Researcher: A methionine on one of the target's helices lies against four of the binder's hydrophobic side chains. The target is the ascorbate-specific PTS system EIIA component from Erysipelotrichaceae, and its partner is a 63-residue minibinder.

Target sequence: MKEELLSKDCIQIADSVTDWQAAIKLAAQPMLNKGYIEERYIDAMIETVNTLGAYIVIAPNIAMPHARSESGALKNGFAILKLKTPVYFDESQDSRAVLILPISCVDNAAHMKMLQALAAVLGDPELAEKVVGSNEIDEIYNIFANVELEDE

Starting binder: MMTQKEFKELAGHVDPKENLYDNLLYNLYVANPDIDMSKFDLKKVKTLEDFKEILKEILDYIQ

Co-folded model of the target and the binder:
Amino acid sequence: MKEELLSKDCIQIADSVTDWQAAIKLAAQPMLNKGYIEERYIDAMIETVNTLGAYIVIAPNIAMPHARSESGALKNGFAILKLKTPVYFDESQDSRAVLILPISCVDNAAHMKMLQALAAVLGDPELAEKVVGSNEIDEIYNIFANVELEDE
Amino acid sequence: MMTQKEFKELAGHVDPKENLYDNLLYNLYVANPDIDMSKFDLKKVKTLEDFKEILKEILDYIQ
Repeated sequence: MKEELLSKDCIQIADSVTDWQAAIKLAAQPMLNKGYIEERYIDAMIETVNTLGAYIVIAPNIAMPHARSESGALKNGFAILKLKTPVYFDESQDSRAVLILPISCVDNAAHMKMLQALAAVLGDPELAEKVVGSNEIDEIYNIFANVELEDE
Repeated sequence: MMTQKEFKELAGHVDPKENLYDNLLYNLYVANPDIDMSKFDLKKVKTLEDFKEILKEILDYIQ
């Protein structure tokens, strides 16, 4: 069950991206490839940032793009893009991110389970620091996978 | 739709280091703007346990 939210195939490490739109597109590509989302869901995530600004930066260096499920969320899951050079979602330094976690949730119950799983990792300062600082797919995957097993 | 600033005033948390749960709750609201978030005591959310409890309350409300 916890492994269904994050697949190792959905974790990517990259040096940099051109801009925040490219960050969202790159981060979401594995979800598109696996059938978790439709292409229009990626457009919707970008448009939400255009409309609401950098609200998707949920913690220092961490952004969680999402859109309404009606915009093309087909399966529950998330992806991770780790950047070695930060991207900025607006002109402020507080908008920087090196960890981009687009989420797909098909309904409210799934959304709340997703938020709990992410909070268990990102709300733990030691785990959050390890994930933000890691450039190893297996290390990032194991941090999230191990926390999800404890939630049973 | 409530702005993020208005939402954080409702949640009573202005410290950036303590904003994770507020930020996650706002993201839930953005995806579900029909939820009346003022019906929940967002100010009490300080821990992961509090966060889990408030999410259960919200889910029960909207079912």

Modeller: That is target M112, and the binder covers it and the surrounding site mainly with helices 2 and 3. Every structure and outcome here is a computed prediction, unconfirmed by experiment.

Researcher: Does F to W at position 51 weaken or strengthen the binder's grip?

Modeller: It greatly weakens the predicted grip, so F51 stays. This helix 3 residue rests against target L115 and A119. Tryptophan keeps both contacts and adds a hydrogen bond to the L115 backbone, so the contacts don't explain the loss. The larger ring may be hard to accommodate.

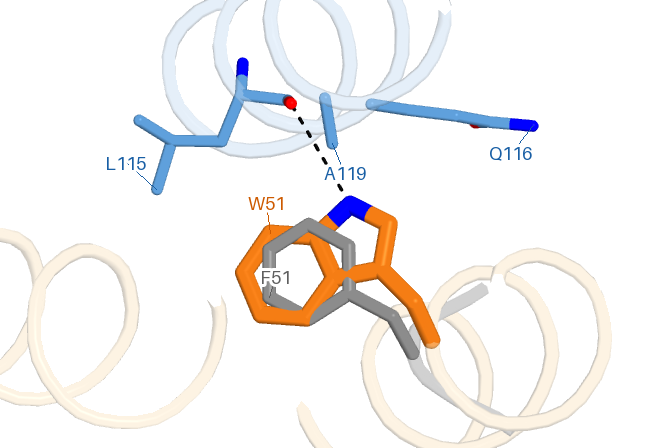
F to W at position 51, with the old side chain gray, the new one orange, and target L115, Q116 and A119 blue. Throughout, dashed lines are the polar contacts of just the one model drawn; the text counts only contacts that most of the models share.

Researcher: Good or bad for binding: L to K at position 28 with L to I at position 55?

Modeller: Very bad, in the prediction. Binder L28 on helix 2 meets target H111 and M112, while binder L55 on helix 3 meets target M112 and Q116. The variant cannot be placed reliably. Burying lysine's charge is a plausible cause, but neither swap is isolated.

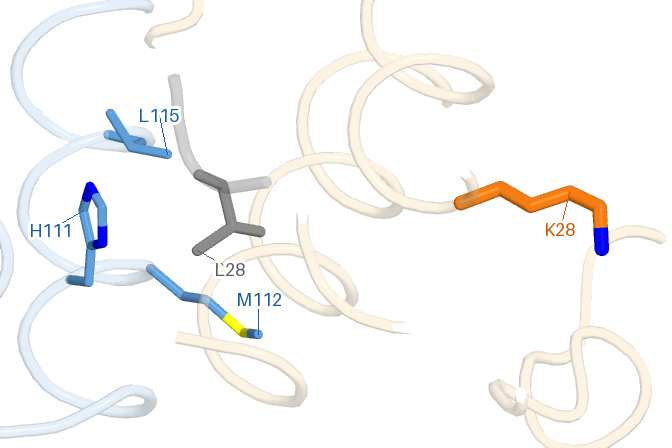
L to K at position 28, overlaid on the earlier design's pose, with target H111, M112 and L115.

Researcher: If L to G at position 59 is made, does binding suffer?

Modeller: No, it is expected to hold steady. The helix 3 leucine covers target A109 and M112, whereas glycine only grazes M112. That packing seems dispensable, but with no gain the starting design stays.

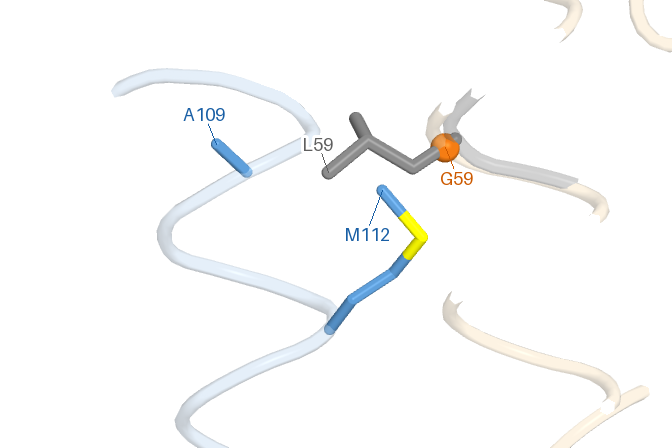
L to G at position 59, beside target A109 and M112.

Researcher: What happens to binding with D to E at position 60?

Modeller: Predicted binding stays put. Neither acidic side chain makes lasting contact with the target from this spot on helix 3, which probably explains the indifference.

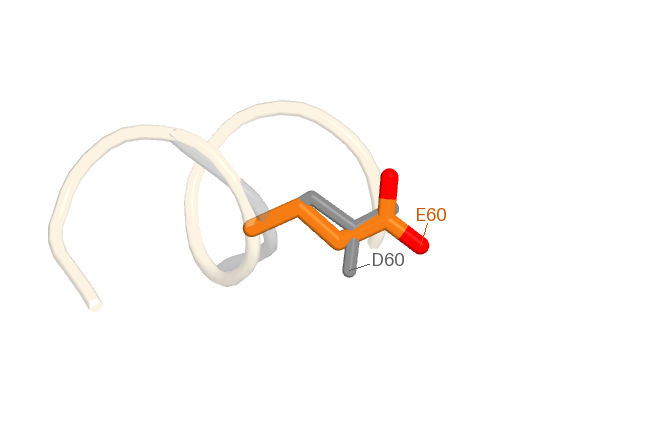
D to E at position 60, with no target residue near enough to draw.

Researcher: Does A to Y at position 31, with L to M at position 55, strengthen the binder's hold?

Modeller: No, modelled binding stays roughly where it is. The helix 2 alanine only brushes target H66, R68 and H111. Tyrosine packs against these and target A67, D107 and N108, with hydrogen bonds to target R68 and C105. Methionine adds target L115 to leucine's contacts. However, binder N27 trades its hydrogen bond to target H66 for one to the target Y55 backbone, and some packing elsewhere disappears. Gains and losses may cancel, and neither swap is kept.

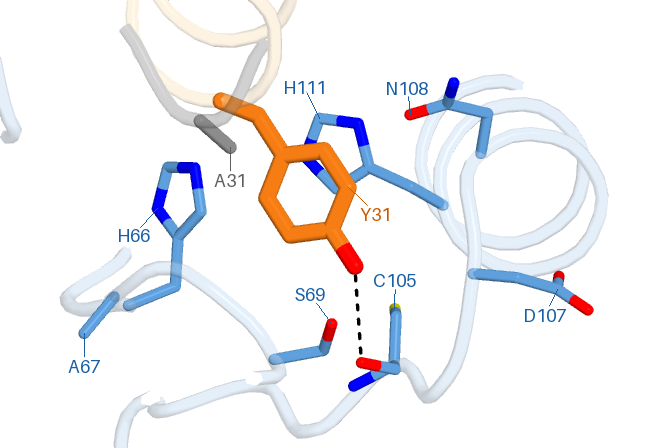
A to Y at position 31, among target residues including H66, C105, N108 and H111.

Researcher: Suppose L to Q at position 20 is introduced. What happens to binding?

Modeller: It is predicted to weaken. Leucine on helix 2 sits against target I58 and L122, which glutamine hardly reaches. Hydrogen bonds from binder N27 and N32 also vanish. A polar amide seems a poor match for this greasy patch.

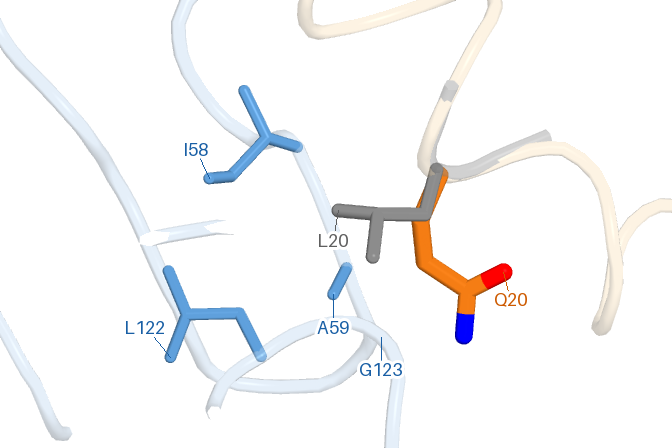
L to Q at position 20, near target I58, A59, L122 and G123.

Researcher: Does I to L at position 62 loosen or tighten the grip?

Modeller: Neither, the computed grip is essentially unchanged. Both isomers touch target N108 from helix 3, although binder N27 loses its hydrogen bond to target H66. The starting binder remains the best design so far.

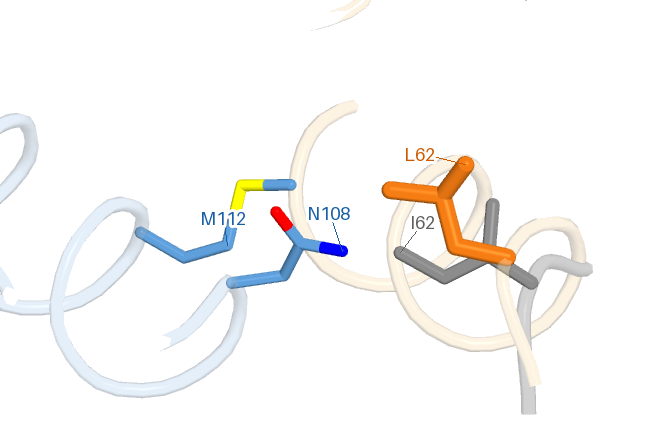
I to L at position 62, beside target N108 and M112.

Researcher: Good or bad for binding: K to I at position 17?

Modeller: Good, by the prediction, and it joins the best design so far. The helix 2 lysine has no stable target contact, while isoleucine settles against target G123 and P125. Binder Y21 also gains contact with target A119. A compact hydrophobe probably suits the glycine and proline surface better than a flexible, charged chain.

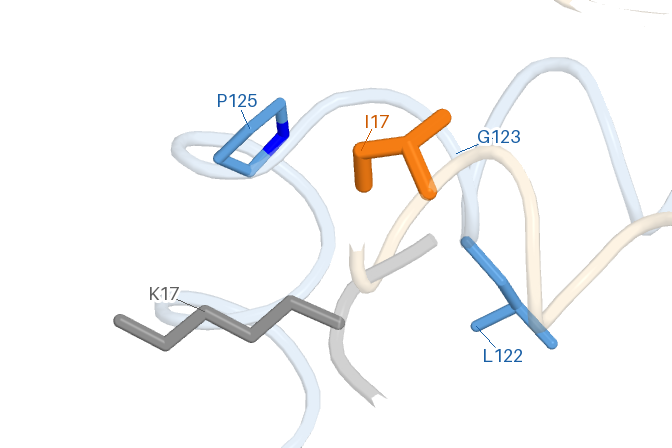
K to I at position 17, with the old binder overlaid on the new pose beside target L122, G123 and P125.

Researcher: If L to K at position 59 is added, does binding suffer?

Modeller: No, predicted binding holds steady, and the swap is left out. In this design leucine touches target N108, A109 and M112, while lysine retains only M112. Its hydrocarbon stem may supply that contact while the charge stays in water.

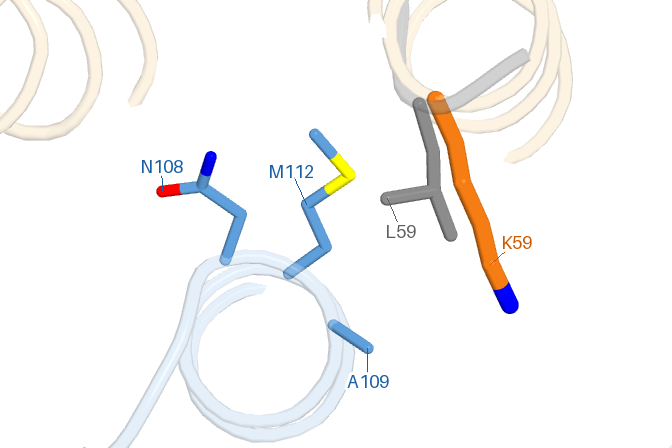
L to K at position 59, near target N108, A109 and M112.

Researcher: What happens to binding with F to R at position 51?

Modeller: Computed binding decreases sharply. Phenylalanine lies against target L115 and A119, but the arginine variant has no dependable bound arrangement. This nonpolar patch probably disfavors charge, and the tryptophan round suggests that size matters too.

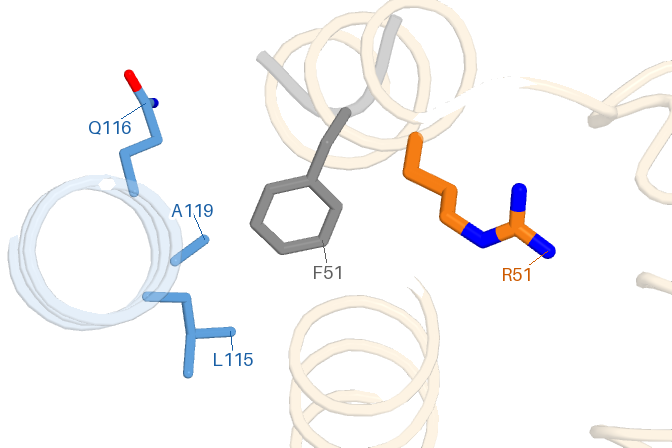
F to R at position 51, overlaid on the earlier design's pose, with target L115, Q116 and A119.

Researcher: Does L to M at position 20, with L to R at position 55, strengthen the hold?

Modeller: No, modelled binding gets weaker. Methionine keeps target L122 but leaves I58 for A59, A119 and G123. Arginine keeps target M112 and Q116 and adds K113, bringing like charges together. Binder F51 loses target A119, though binder K52 gains a salt bridge to target E150. Either swap could be responsible.

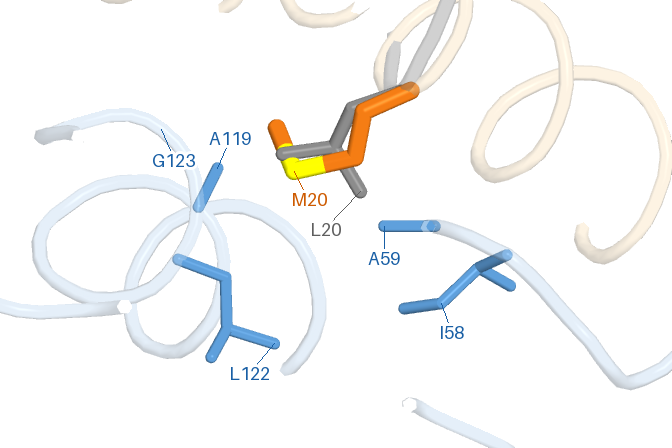
L to M at position 20, among target I58, A59, A119, L122 and G123.

Researcher: Suppose L to I at position 20 is introduced alone. How does binding respond?

Modeller: It is expected to weaken greatly. Isoleucine keeps target L122 and gains G123 but loses I58. Binder I17 also loses target G123, and binder Y21 loses target A119. Glutamine, methionine and isoleucine all loosen the contact with target I58, suggesting that leucine's shape is what spans this patch.

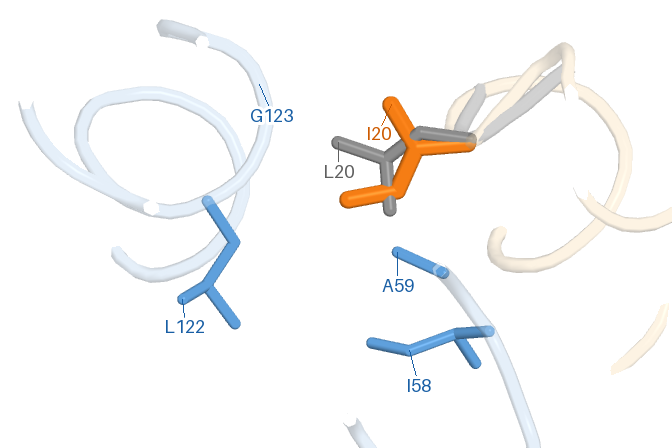
L to I at position 20, near target I58, A59, L122 and G123.

Researcher: Does A to S at position 31, with L to Y at position 59, weaken or strengthen the grip?

Modeller: It strengthens the predicted grip, and both swaps join I17 in the best design so far. Serine, like alanine, only skims target H66, R68 and H111. Tyrosine keeps target A109 and M112 and gives up N108. Its broad ring may cover them better, but the contacts don't explain the gain, and neither swap can take sole credit.

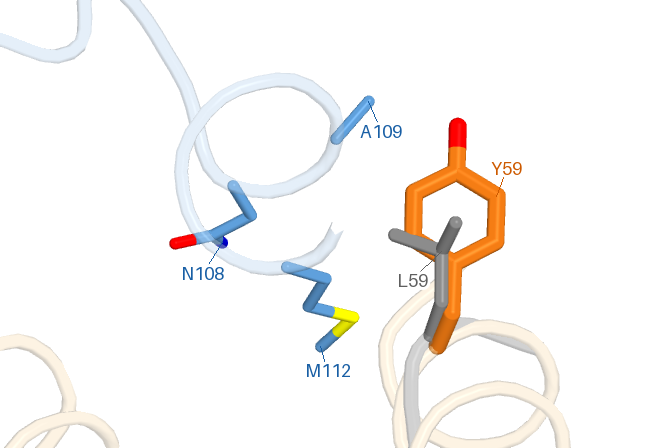
L to Y at position 59, beside target N108, A109 and M112.

Researcher: Good or bad for binding: Y to I at position 26 with N to S at position 27?

Modeller: Very bad, as modelled. Both sit on helix 2. Isoleucine still meets target Y55, but without an aromatic ring. Serine keeps the hydrogen bond that asparagine now makes to target H111 and adds one from its backbone to target H66, yet loses target M64. Reduced packing at either position may outweigh the added bond.

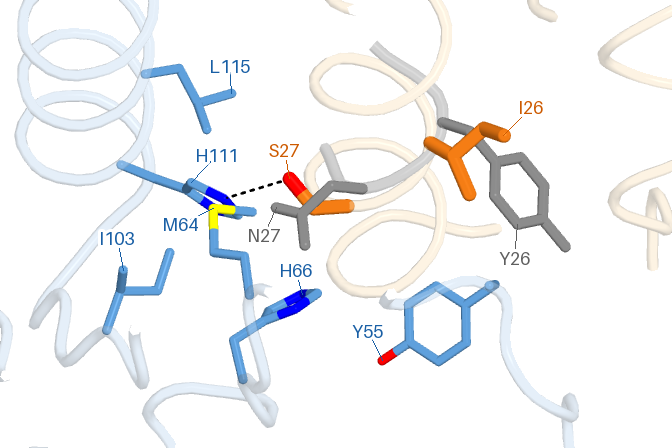
N to S at position 27 and Y to I at position 26, near target Y55, M64, H66 and H111.

Researcher: If I to F at position 62 is made, does binding suffer?

Modeller: Yes, predicted binding suffers. Isoleucine leans on target N108, whereas phenylalanine finds no consistent contact. Since leucine is tolerated, this spot seems to suit a medium aliphatic side chain better than a rigid ring.

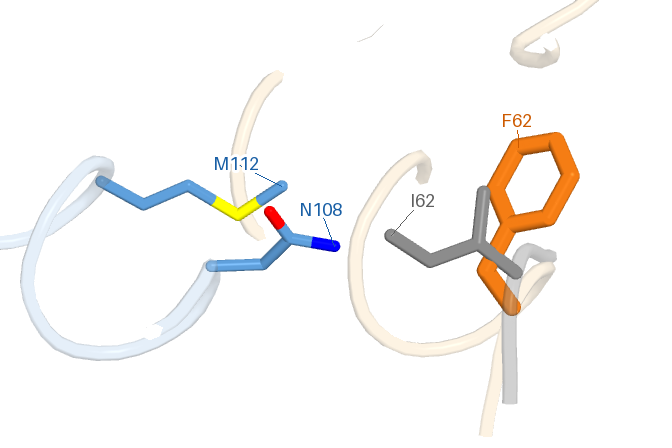
I to F at position 62, with target N108 and M112.

Researcher: What happens to binding with N to Y at position 27 and L to W at position 48?

Modeller: Computed binding falls steeply. Tyrosine reaches target Y55, H66 and I103 and bonds to the M64 backbone, but loses asparagine's hydrogen bond to H111. On helix 3, tryptophan adds target Q116 to leucine's A119 and A120. Meanwhile binder L24 and F51 lose target L115, and binder L28 loses target H111. The extra bulk of either swap may prop the central interface apart.

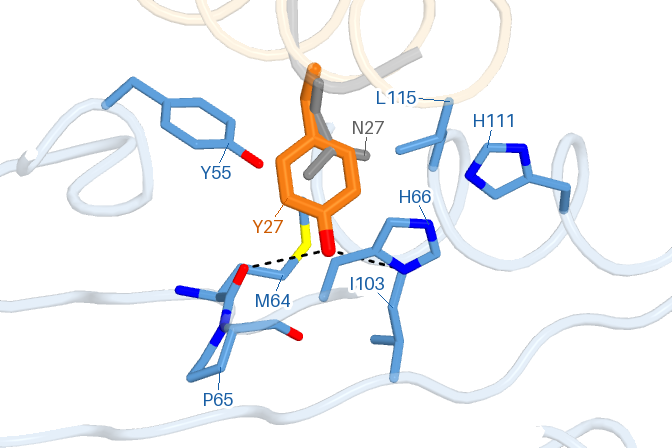
N to Y at position 27, among target residues including Y55, M64, H66, I103 and H111.

Researcher: Does Y to I at position 26, with K to H at position 52, strengthen the hold?

Modeller: No, predicted binding gets much weaker. Isoleucine scarcely reaches target Y55, which tyrosine lies against. Histidine on helix 3 keeps lysine's contact with target Q116. The lost aromatic packing is the more visible suspect, though histidine may contribute.

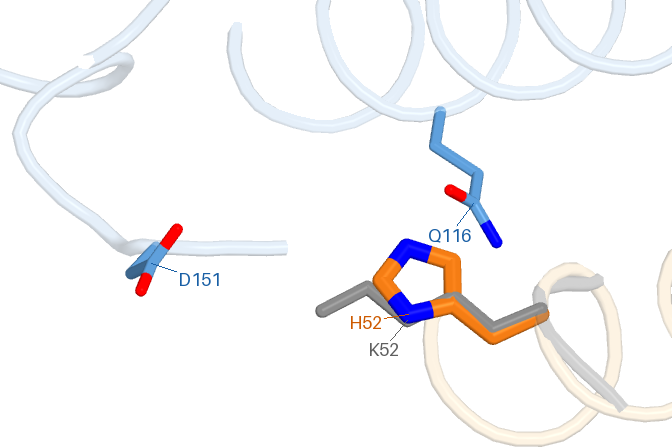
K to H at position 52, near target Q116 and D151.

Researcher: Suppose Y to F at position 59 is introduced. What becomes of binding?

Modeller: Little change is predicted, so tyrosine stays. Both rings rest on target A109 and M112, which suggests that the hydroxyl adds little.

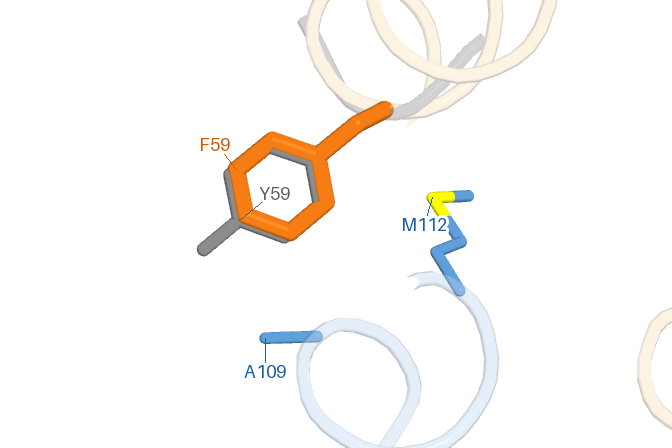
Y to F at position 59, beside target A109 and M112.

Researcher: Does Y to I at position 26, with L to I at position 48, weaken or strengthen the grip?

Modeller: It weakens the modelled grip. Binder I26 again makes only glancing contact with target Y55, and binder I48 keeps target A119 but loses A120. Both swaps thin the packing, so either may account for the drop.

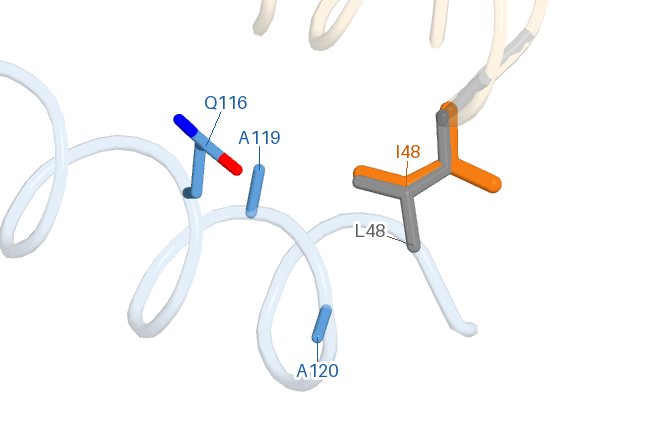
L to I at position 48, near target Q116, A119 and A120.

Researcher: Which design comes out best overall?

Modeller: The one carrying K to I at position 17, A to S at position 31 and L to Y at position 59. It is predicted to bind far better than the start, with a confidently modelled interface.

Final binder: MMTQKEFKELAGHVDPIENLYDNLLYNLYVSNPDIDMSKFDLKKVKTLEDFKEILKEIYDYIQ

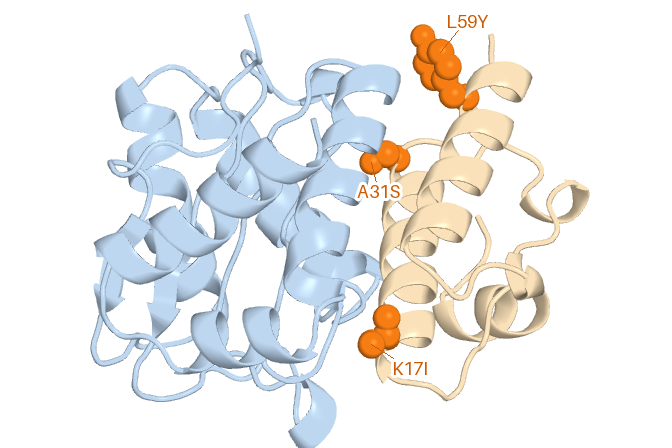
The whole final complex, with the target pale blue, the binder pale orange and the side chains that differ from the start as orange spheres.

Researcher: What does this target want from a binder?

Modeller: The predictions favor closely fitted hydrophobic packing from helices 2 and 3. Single swaps give the clearest preferences: phenylalanine at 51 against target L115 and A119, leucine at 20 spanning target I58 and L122, and isoleucine at 17 on target G123 and P125. Position 62 takes isoleucine or leucine beside target N108.

Paired swaps more tentatively support tyrosine at 26 against target Y55, asparagine at 27 by target M64 and H111, leucines at 28 and 55 around target M112, and leucine at 48 on target A119 and A120. Serine at 31 with an aromatic ring at 59 is favored as a pair, although 59 also tolerates glycine and lysine.

The predictions argue against charge or extra bulk at 51, phenylalanine at 62, and even the conservative change to isoleucine at 20. They also give no reason to chase new contacts with bigger side chains when existing packing is lost in exchange.